# A Nanobody on the Sheet Face of an NTF2-Family Protein

The binder covers a broad, mixed surface. Its centre is a β-sheet face lined with aromatic and aliphatic side chains, bordered by helix residues and polar loops, with acidic residues scattered throughout. The target is a nuclear transport factor 2 (NTF2) family protein from Bacteroidota, and the binder is a nanobody. The structures and binding effects described here are all computed; none has been measured in a laboratory.

Target sequence: MRKLFIAFIAMAMLSACGNKTTPVAEEKPYDLEEVKTFIDSANKVYGDRFKTNDTAYYAATYCKDAVIMPEQMPQVSGRDGIRNFNYDEGKNKDFKVVISATSVYGGPDAVIEEGYYTFPGDDGVIVDKGKFIAIWKQEDGKWKLYREIWNTDNAPSK

Starting nanobody: QVQLVESGGGLVQPGGSLRLSCAASGSSISRLYVGWYRQAPGEQRESVASMNRAGDTGYADSVKGRFTISRDNAKNTVALQMNSLKPEDTAVYYCHALGVNHKPMRSYWGQGTQVTVSS

Structure prediction before any mutation:
């Protein structure tokens, strides 16, 4: 299991002395740096998505209504569709990817991740590199992938 | 689905040259990461040369300066020019391609062509 992010509900200040009003409940503060740390950890094990057909793993990783948008093909919609797509395409045992988030921003309703990816080759040649945007949302109190779109930096060869 | 067919193998003396060719069908090689692997009897398959979509190339240390990978997008072919051949270059050579337009990538392999370097 990946590291769980437990968001701490922020405290809210109580009323002045002698007041009988209901105390304002402490709200757990939204902490973008904790979300960034979670996203960084998730990116380090990104390749695990391609090694399993486990429905419980995908329930923990993707929102129920997640959508991915691969280059030059129709989008893949829904958690089950993404699981089938990733597993059927992921039987390459040497799959690796290096993910580098360059910007992470947003609030408790949605976090946007922008970054770059690189697929290193066996001989030091980069197989492919490109850029992506991912949207993360909370589902059942856990950050999960909601949207992903990516495309290569490399034009087709001349 | 991508199919790859190698040709150009054979018997050659040490110091000689061969040019391997790999014809692709089912997809344009302009969208693929391409390469050559080889396997000698009793050994594991090893990478020999590679080329990404941008044209960057990589070579195994044992073949640098002697082998050159190239592609011809109009003919949909990948080639390996092998010069200054040595007995240790004796192997079955395989054309390889990766589709890189989605994650994960899919590997495609040819049937292989024998190269024998012997006196």
């Amino acid at each position: 299991m990946r590291k769980l992010f437990i968001a701490f509900i922020a405290m809210a200040m109580l009323s002045a002395c002698g007041n009988k009003t209901t105390p304002v409940a402490e709200e757990k503060p939204y902490d973008l740096e904790e979300v960034k740390t979670f996203i960084d950890s998730a990116n380090k094990v990104y390749g695990d998505r391609f090694k399993t057909n486990d429905t419980a793993y995908y329930a923990a990783t993707y929102c129920k209504d997640a959508v991915i948008m691969p280059e030059q093909m129709p989008q893949v919609s829904g958690r089950d569709g993404i699981r089938n797509f990733n597993y059927d395409e992921g039987k390459n045992k040497d799959f690796k990817v290096v993910i580098s988030a360059t910007s992470v921003y947003g609030g408790p309703d949605a976090v946007i991740e922008e970054g770059y990816y690189t697929f290193p080759g066996d001989d030091g040649v980069i197989v492919d590199k490109g850029k992506f945007i991912a949207i993360w949302k909370q589902e059942d109190g856990k950050w999960k992938l909601y949207r992903e779109i990516w495309n290569t930096d490399n034009a087709p060869s001349k | 689905q991508v199919q790859l067919v190698e040709s150009g193998g054979g018997l050659v003396q040490p110091g000689g040259s061969l040019r391997l060719s790999c014809a692709a069908s089912g997809s344009s090689i302009s969208r693929l990461y391409v390469g050559w692997y080889r396997q000698a009897p009793g050994e594991q398959r090893e990478s020999v040369a590679s080329m990404n979509r941008a044209g960057d190339t990589g070579y195994a240390d044992s073949v640098k300066g002697r082998f050159t990978i190239s592609r011809d997008n109009a003919k949909n072919t990948v080639a390996l020019q092998m010069n200054s051949l040595k007995p240790e270059d004796t192997a079955v050579y395989y054309c390889h391609a990766l589709g890189v337009n989605h994650k994960p990538m899919r590997s495609y392999w040819g049937q292989g062509t024998q190269v024998t370097v012997s006196s």

Residues are numbered sequentially along each chain, not by an antibody scheme. In the starting design, CDR3 supplies much of the contact: K103 lies against the target's Y46, Y117, F119 and W150, M105 against F119 and V127, and P104 against F50 and N86. In CDR1, Y33 rests on V127. In CDR2, S50 hydrogen-bonds to D123 and N52 to the backbone of I126. Framework residue N73 holds the target's S157 and K158.

## CDR1, CDR2 and the Far End of CDR3

The first step pairs Y59P in CDR2 with R106M near the end of CDR3. Both old residues are marginal: Y59 just reaches the target's D123, and R106 just reaches D88 and E89. Together the mutations are predicted to be harmful, so the starting design remains the best design so far. The model gives no trustworthy placement for the mutant, so its new contacts cannot be read. One plausible factor is that methionine removes a positive charge near two acidic residues.

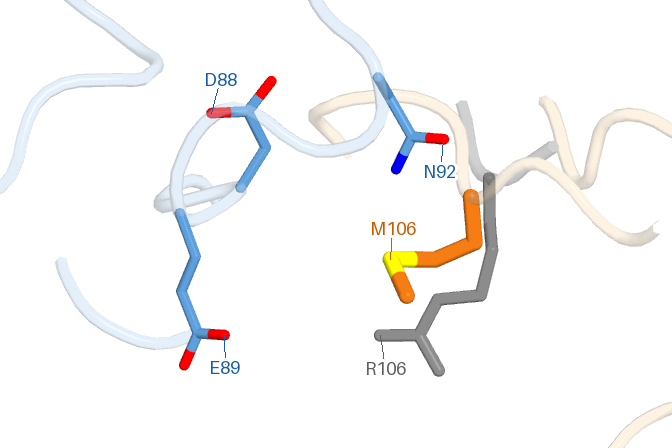
R106M beside the target's D88, E89 and N92, with the old side chain in gray, the new one in orange and the target's residues in blue. Dashes in these pictures mark polar contacts in a single prediction; the text follows the consensus of the predictions, so the two can differ.

The next step joins Y33I in CDR1 to P104R in CDR3. Y33 rests on the target's V127, while P104 touches F50 and N86. This pair is expected to reduce affinity greatly, and it is not kept. Again the mutant has no dependable modelled position. Isoleucine lacks tyrosine's aromatic ring and hydroxyl, which may matter here, but the arginine could be equally to blame.

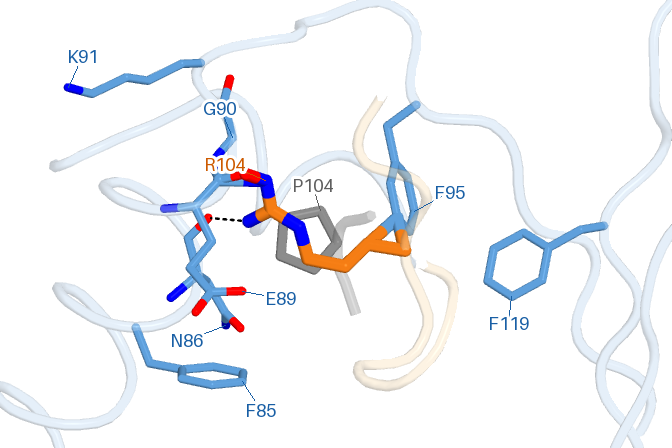
P104R near the target's F85, N86, E89, F95 and F119.

S50D and R106S come next. S50, in CDR2, hydrogen-bonds to the target's D123, and R106 still only grazes D88 and E89. The mutant scores far below the best design so far, which stands unchanged. No reliable pose shows what replaces the old contacts. A likely problem is like charge, since aspartate brings a second acid close to D123.

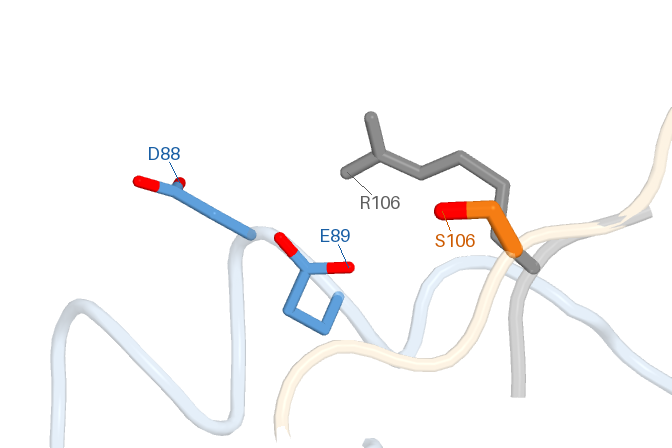
R106S near the target's D88 and E89, with the variant laid onto the earlier design's pose.

## The Middle of CDR3

This step tests N101K with M105L. N101 makes only slight contact with the target's P70, E71 and W150; M105 sits on F119 and V127. The two mutations are predicted to be harmless, but with no gain they are not carried forward. K101 now leans on Q72, and L105 lies against F95 and F119. Leucine is hydrophobic like methionine, which may explain why little changes.

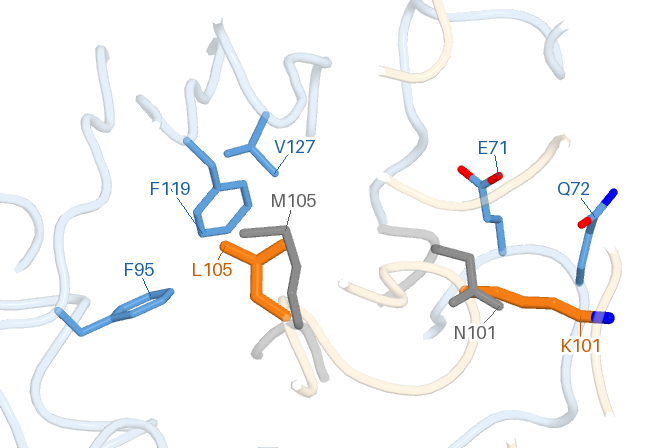
N101K and M105L near the target's E71, Q72, F95, F119 and V127.

R53K in CDR2 is then combined with V100W in CDR3. R53 packs against the target's N154 and hydrogen-bonds to its backbone, while V100 rests on D128. The modelled interaction gets weaker, and both old residues stay. The mutant's placement is too uncertain to reveal its contacts. Tryptophan is much bulkier than valine and may fit poorly, though this pairing cannot separate its effect from the lysine's.

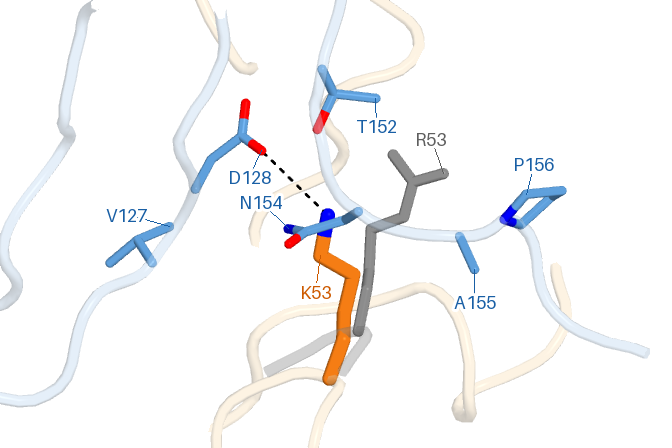
R53K near the target's V127, D128, T152, N154 and P156.

Next come K103R and M105F. K103 lies among the target's Y46, Y117, F119 and W150, and M105 covers F119 and V127. The pair scores level with the best design so far and is not adopted. R103 keeps F119 and W150 but gives up Y46 and Y117, while F105 spreads over F95, F119, V127 and D128. Elsewhere, R53 gains a backbone-to-backbone hydrogen bond with S157, and S30 loses its packing on P156 and S157. These gains and losses may simply offset each other.

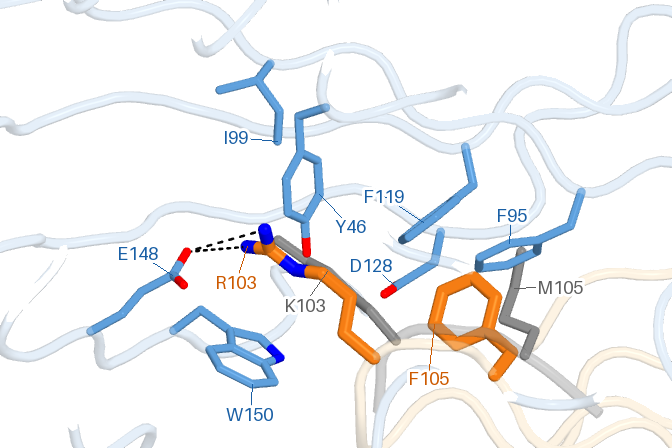
K103R and M105F near the target's Y46, F95, F119, D128, E148 and W150.

## Position 103 and Its Neighbours

K103R returns, this time with S107E. K103 has the same aromatic neighbours as before, and S107 hydrogen-bonds to the target's N92. The pair is predicted to boost binding and becomes the best design so far. R103 now forms a salt bridge with E148, hydrogen-bonds to Y46 and packs on Y46, F50, Y117 and W150. E107 lies against K93, and R53 gains a salt bridge with E71. Better charge pairing is a reasonable explanation, but K103R brought no gain alongside M105F, so the arginine cannot claim the credit alone.

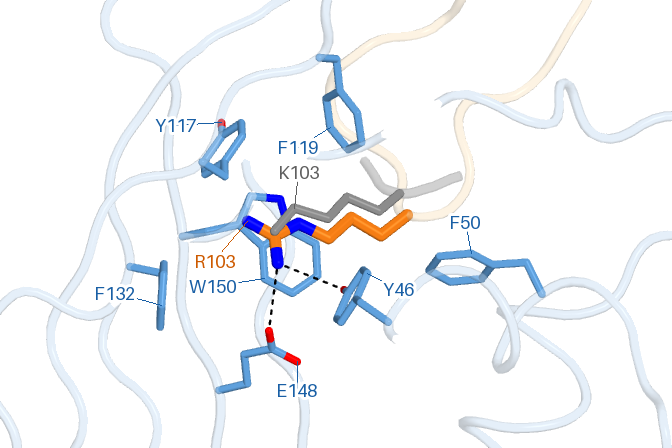
K103R near the target's Y46, F50, Y117, E148 and W150.

Building on R103 and E107, the next step makes N101D and P104S. N101 now hydrogen-bonds to the backbone of the target's E71, and P104 packs on F50 and N86. The double mutant scores above its parent and is carried forward. D101 both packs on W150 and hydrogen-bonds to it, while S104 moves to F85. R31 takes up a hydrogen bond to the backbone of E71, and L98 now packs on V127. The polar link to W150 may help, although the two mutations are not tested apart.

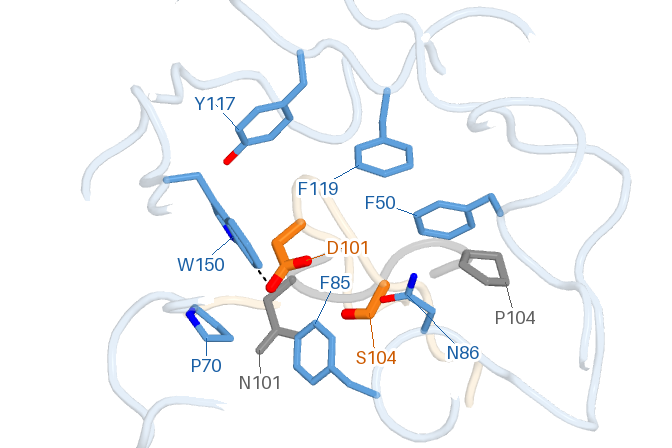
N101D and P104S near the target's F50, F85, N86, Y117 and W150, with the old binder laid onto the new pose.

R103K and S104N follow. R103 packs on the target's Y46, F85 and W150, forms a salt bridge with E148, and hydrogen-bonds to Y46 through its own backbone; S104 touches F85. This pair is expected to reduce affinity, so R103 and S104 remain. K103 keeps E148, Y46 and W150 but loses F85 and the backbone hydrogen bond, while N104 still touches F85. R31 also loses its contacts with E71 and Q72. Lysine's smaller contact area may contribute.

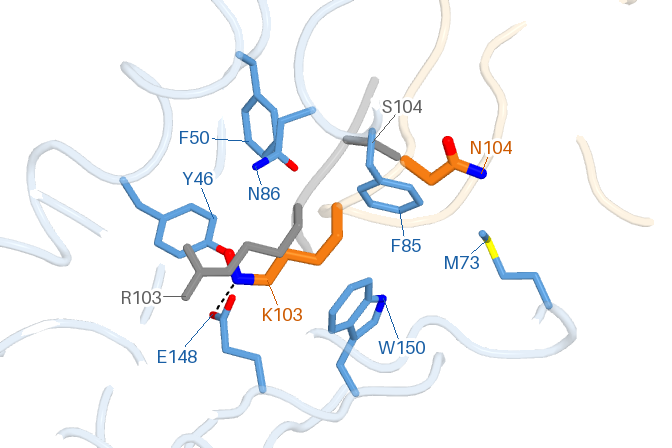
R103K and S104N near the target's Y46, F50, F85, E148 and W150.

R103K is tried again, now with S50A. S50 still hydrogen-bonds to the target's D123, and R103 has the contacts just described. The result is predicted to be harmful, and neither mutation is kept. A50 packs on V125 instead, and K103 merely brushes F85. Y33 gains a hydrogen bond to the backbone of D122, but R31 again loses E71 and Q72. The likeliest cost is lost polar contact, at D123 and E148 alike.

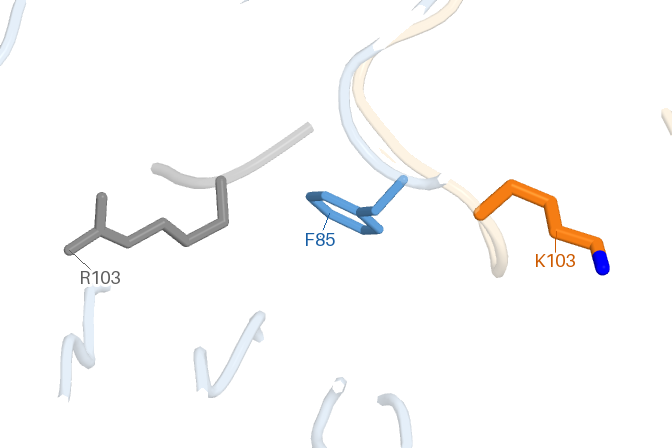
R103K near the target's F85, with the old binder laid onto the new pose.

The next step combines V100L with R103F. V100 now packs on the target's F119 and V127, and R103 still bridges to E148 amid the aromatic residues. Predicted binding falls sharply, leaving the best design so far in place. The whole pose shifts: L100 lies against D128, and F103 packs on Y46, I99, Y117 and W150. Phenylalanine suits those neighbours but has no charge to pair with E148, a plausible weakness that the larger side chain at position 100 may compound.

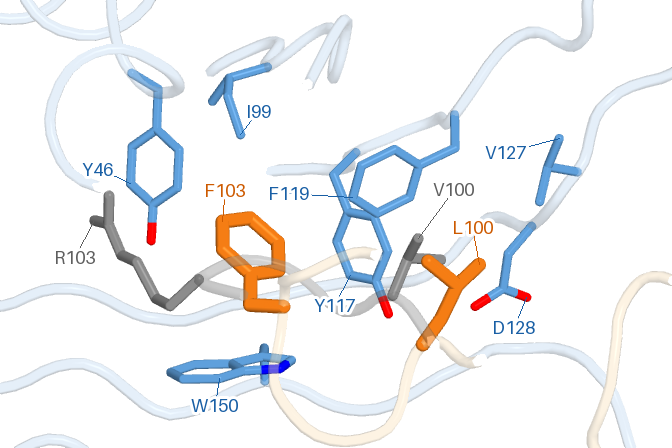
V100L and R103F near the target's Y46, Y117, F119, V127, D128 and W150.

## L98, CDR1 and R106

D56E in CDR2 is paired with L98T at the start of CDR3. D56 makes only passing contact with the target's V125, whereas L98 packs on F95 and V127. The pair is predicted to be strongly harmful and is set aside. E56 behaves much as D56 did, but T98 has no lasting contact with the target. R31 loses the backbone of E71, and R103 loses F85. Threonine is smaller and more polar than leucine, so lost hydrophobic packing is the likelier cause.

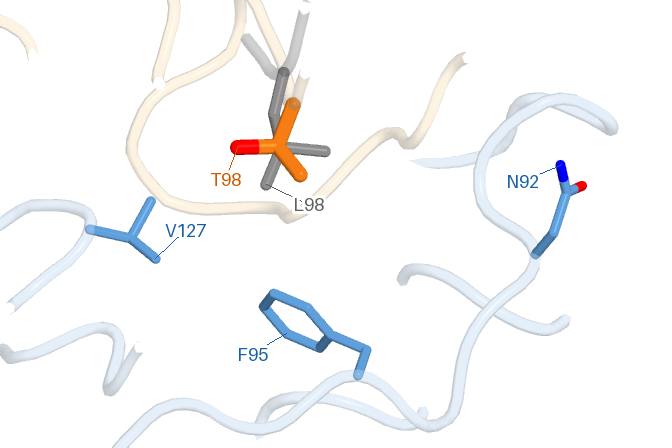
L98T near the target's N92, F95 and V127.

R31P and R106N are next. In CDR1, R31 packs on the target's Q72 and hydrogen-bonds to it and to the backbone of E71. R106 is by now well engaged, packing on D88 and hydrogen-bonding to the backbones of N84, F85 and Y87. Replacing both is predicted to diminish binding, so both arginines stay. P31 finds no stable partner, and N106 only skims D88. Neither new side chain matches arginine's reach or charge, which probably accounts for much of the loss.

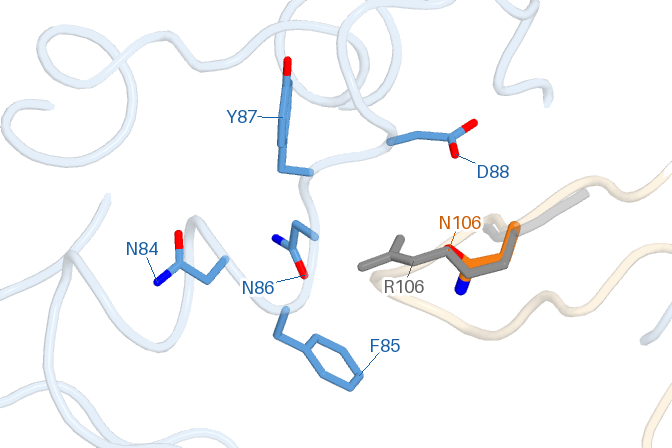
R106N near the target's N84, F85, Y87 and D88.

Y33I reappears, now with R106K. Y33 packs on the target's V125 and V127, and R106 holds the same three backbones. The mutant scores far below the best design so far, which is unchanged. Its pose is too unsettled to interpret. Y33I has now accompanied a large predicted loss with two different partners, which points towards a need for the aromatic ring without proving it.

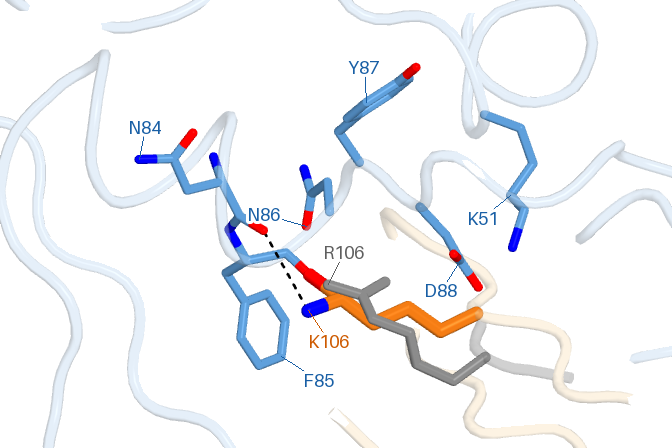
R106K near the target's K51, N84, F85, Y87 and D88.

## Positions 100, 102 and 105, with CDR2's Position 53

V100A and H102L change two adjoining parts of CDR3. V100 packs on the target's F119 and V127; H102 packs on I99, Y117, F132, E148 and W150 and hydrogen-bonds to E148. The modelled interaction gets stronger, and both mutations are carried forward. A100 keeps F119, and L102 keeps all of the histidine's packing while losing its hydrogen bond. Y33 and S50 each gain a hydrogen bond to the backbone of D122. Leucine is a good hydrophobic match for this mostly nonpolar pocket, a likely benefit.

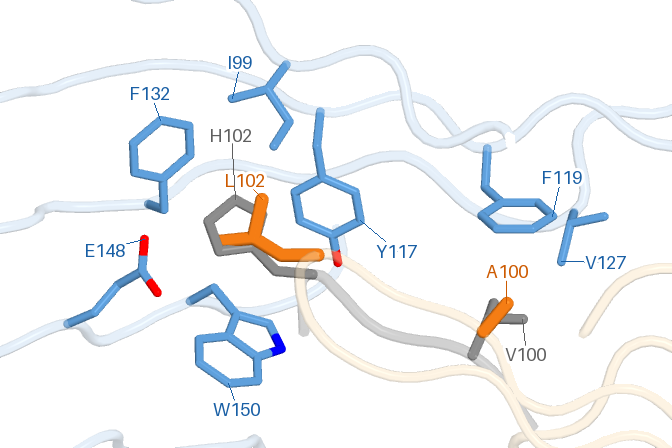
V100A and H102L near the target's I99, Y117, F119, F132, E148 and W150.

The same two positions then become A100G and L102V. A100 rests on the target's F119, and L102 fills the pocket formed by I99, Y117, F132, E148 and W150. This trimming is expected to reduce affinity severely, so A100 and L102 are retained. G100 has no steady contact, and V102 reaches only Y117 and W150. Y33 also loses the backbone of D122. Smaller side chains leave less hydrophobic contact, which fits the drop.

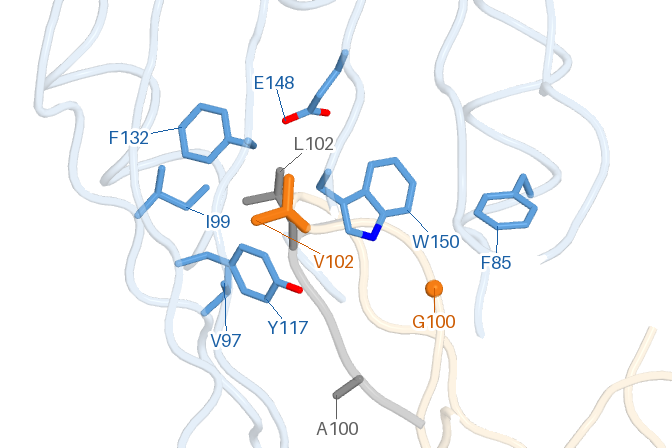
A100G and L102V near the target's I99, Y117, F132, E148 and W150.

R53K returns in this new setting, with M105Y. R53 forms a salt bridge with the target's E71, packs on T152 and N154, and hydrogen-bonds to N154 and S157; M105 touches K51, N92, F95 and F119. The pair is predicted to be helpful and becomes the best design so far. K53 now bridges to D128, hydrogen-bonds to T152 and keeps its backbone links to S157, while R31 takes over the salt bridge with E71. Y105 packs on D94, F95 and F119. Having a positive partner for each of two acids may explain the gain. One blemish is that D101 sits near D128, with like charges.

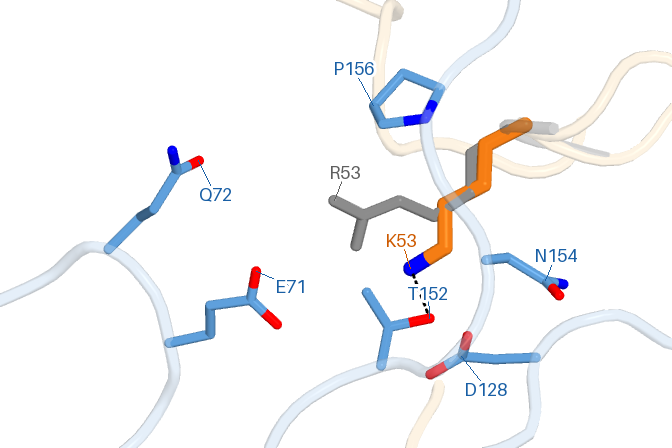
R53K near the target's E71, Q72, D128, T152, N154 and P156.

## The Assembled Interface

That last design is the best overall, and it is predicted to bind far better than the starting one. It carries R53K, V100A, N101D, H102L, K103R, P104S, M105Y and S107E.

Final nanobody: QVQLVESGGGLVQPGGSLRLSCAASGSSISRLYVGWYRQAPGEQRESVASMNKAGDTGYADSVKGRFTISRDNAKNTVALQMNSLKPEDTAVYYCHALGADLRSYREYWGQGTQVTVSS

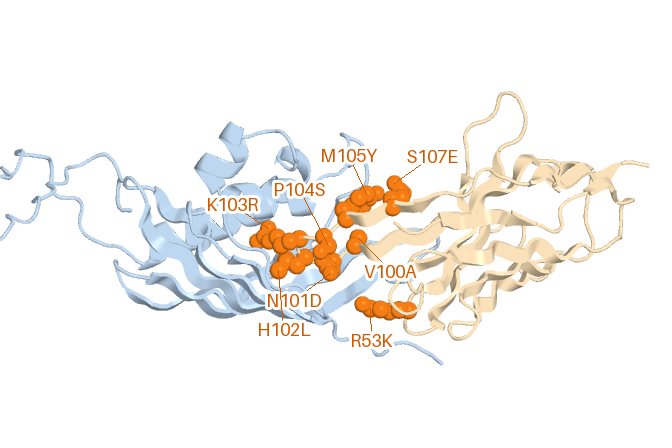
The whole final complex, with the target in pale blue, the binder in pale orange, and the side chains that differ from the start as orange spheres.

## What This Target Wants from a Binder

The predictions favor a CDR3 that fills the sheet's nonpolar pocket and answers its acids. Position 102 wants leucine, reaching I99, Y117, F132 and W150; valine appears too short. Position 100 wants something small but not absent: alanine sits in a winning pair, while glycine, leucine and tryptophan all sit in losing ones. L98 should stay hydrophobic. Position 105 tolerates several hydrophobic residues, with tyrosine in the best design.

At position 103, arginine is favored for combining contact with the aromatic residues and a salt bridge to E148. Lysine and phenylalanine appear only in weaker variants of the improved design. Serine at 104 also looks preferable to arginine or asparagine, though its partners cloud that comparison.

Around this core, the predictions favor keeping Y33 aromatic, S50 small and able to hydrogen-bond, and R31 and R106 as arginines. Every replacement tried at these four positions came in a losing pair, so the individual costs remain uncertain. Position 53 suits a positive charge, but lysine's value depends on its surroundings: it lost beside W100 and won beside Y105.

The main things to avoid are added acids near D123, bulk at position 100, and trimming the side chains that fill the pocket. D101 deserves a second look, because it gains W150 but sits close to D128.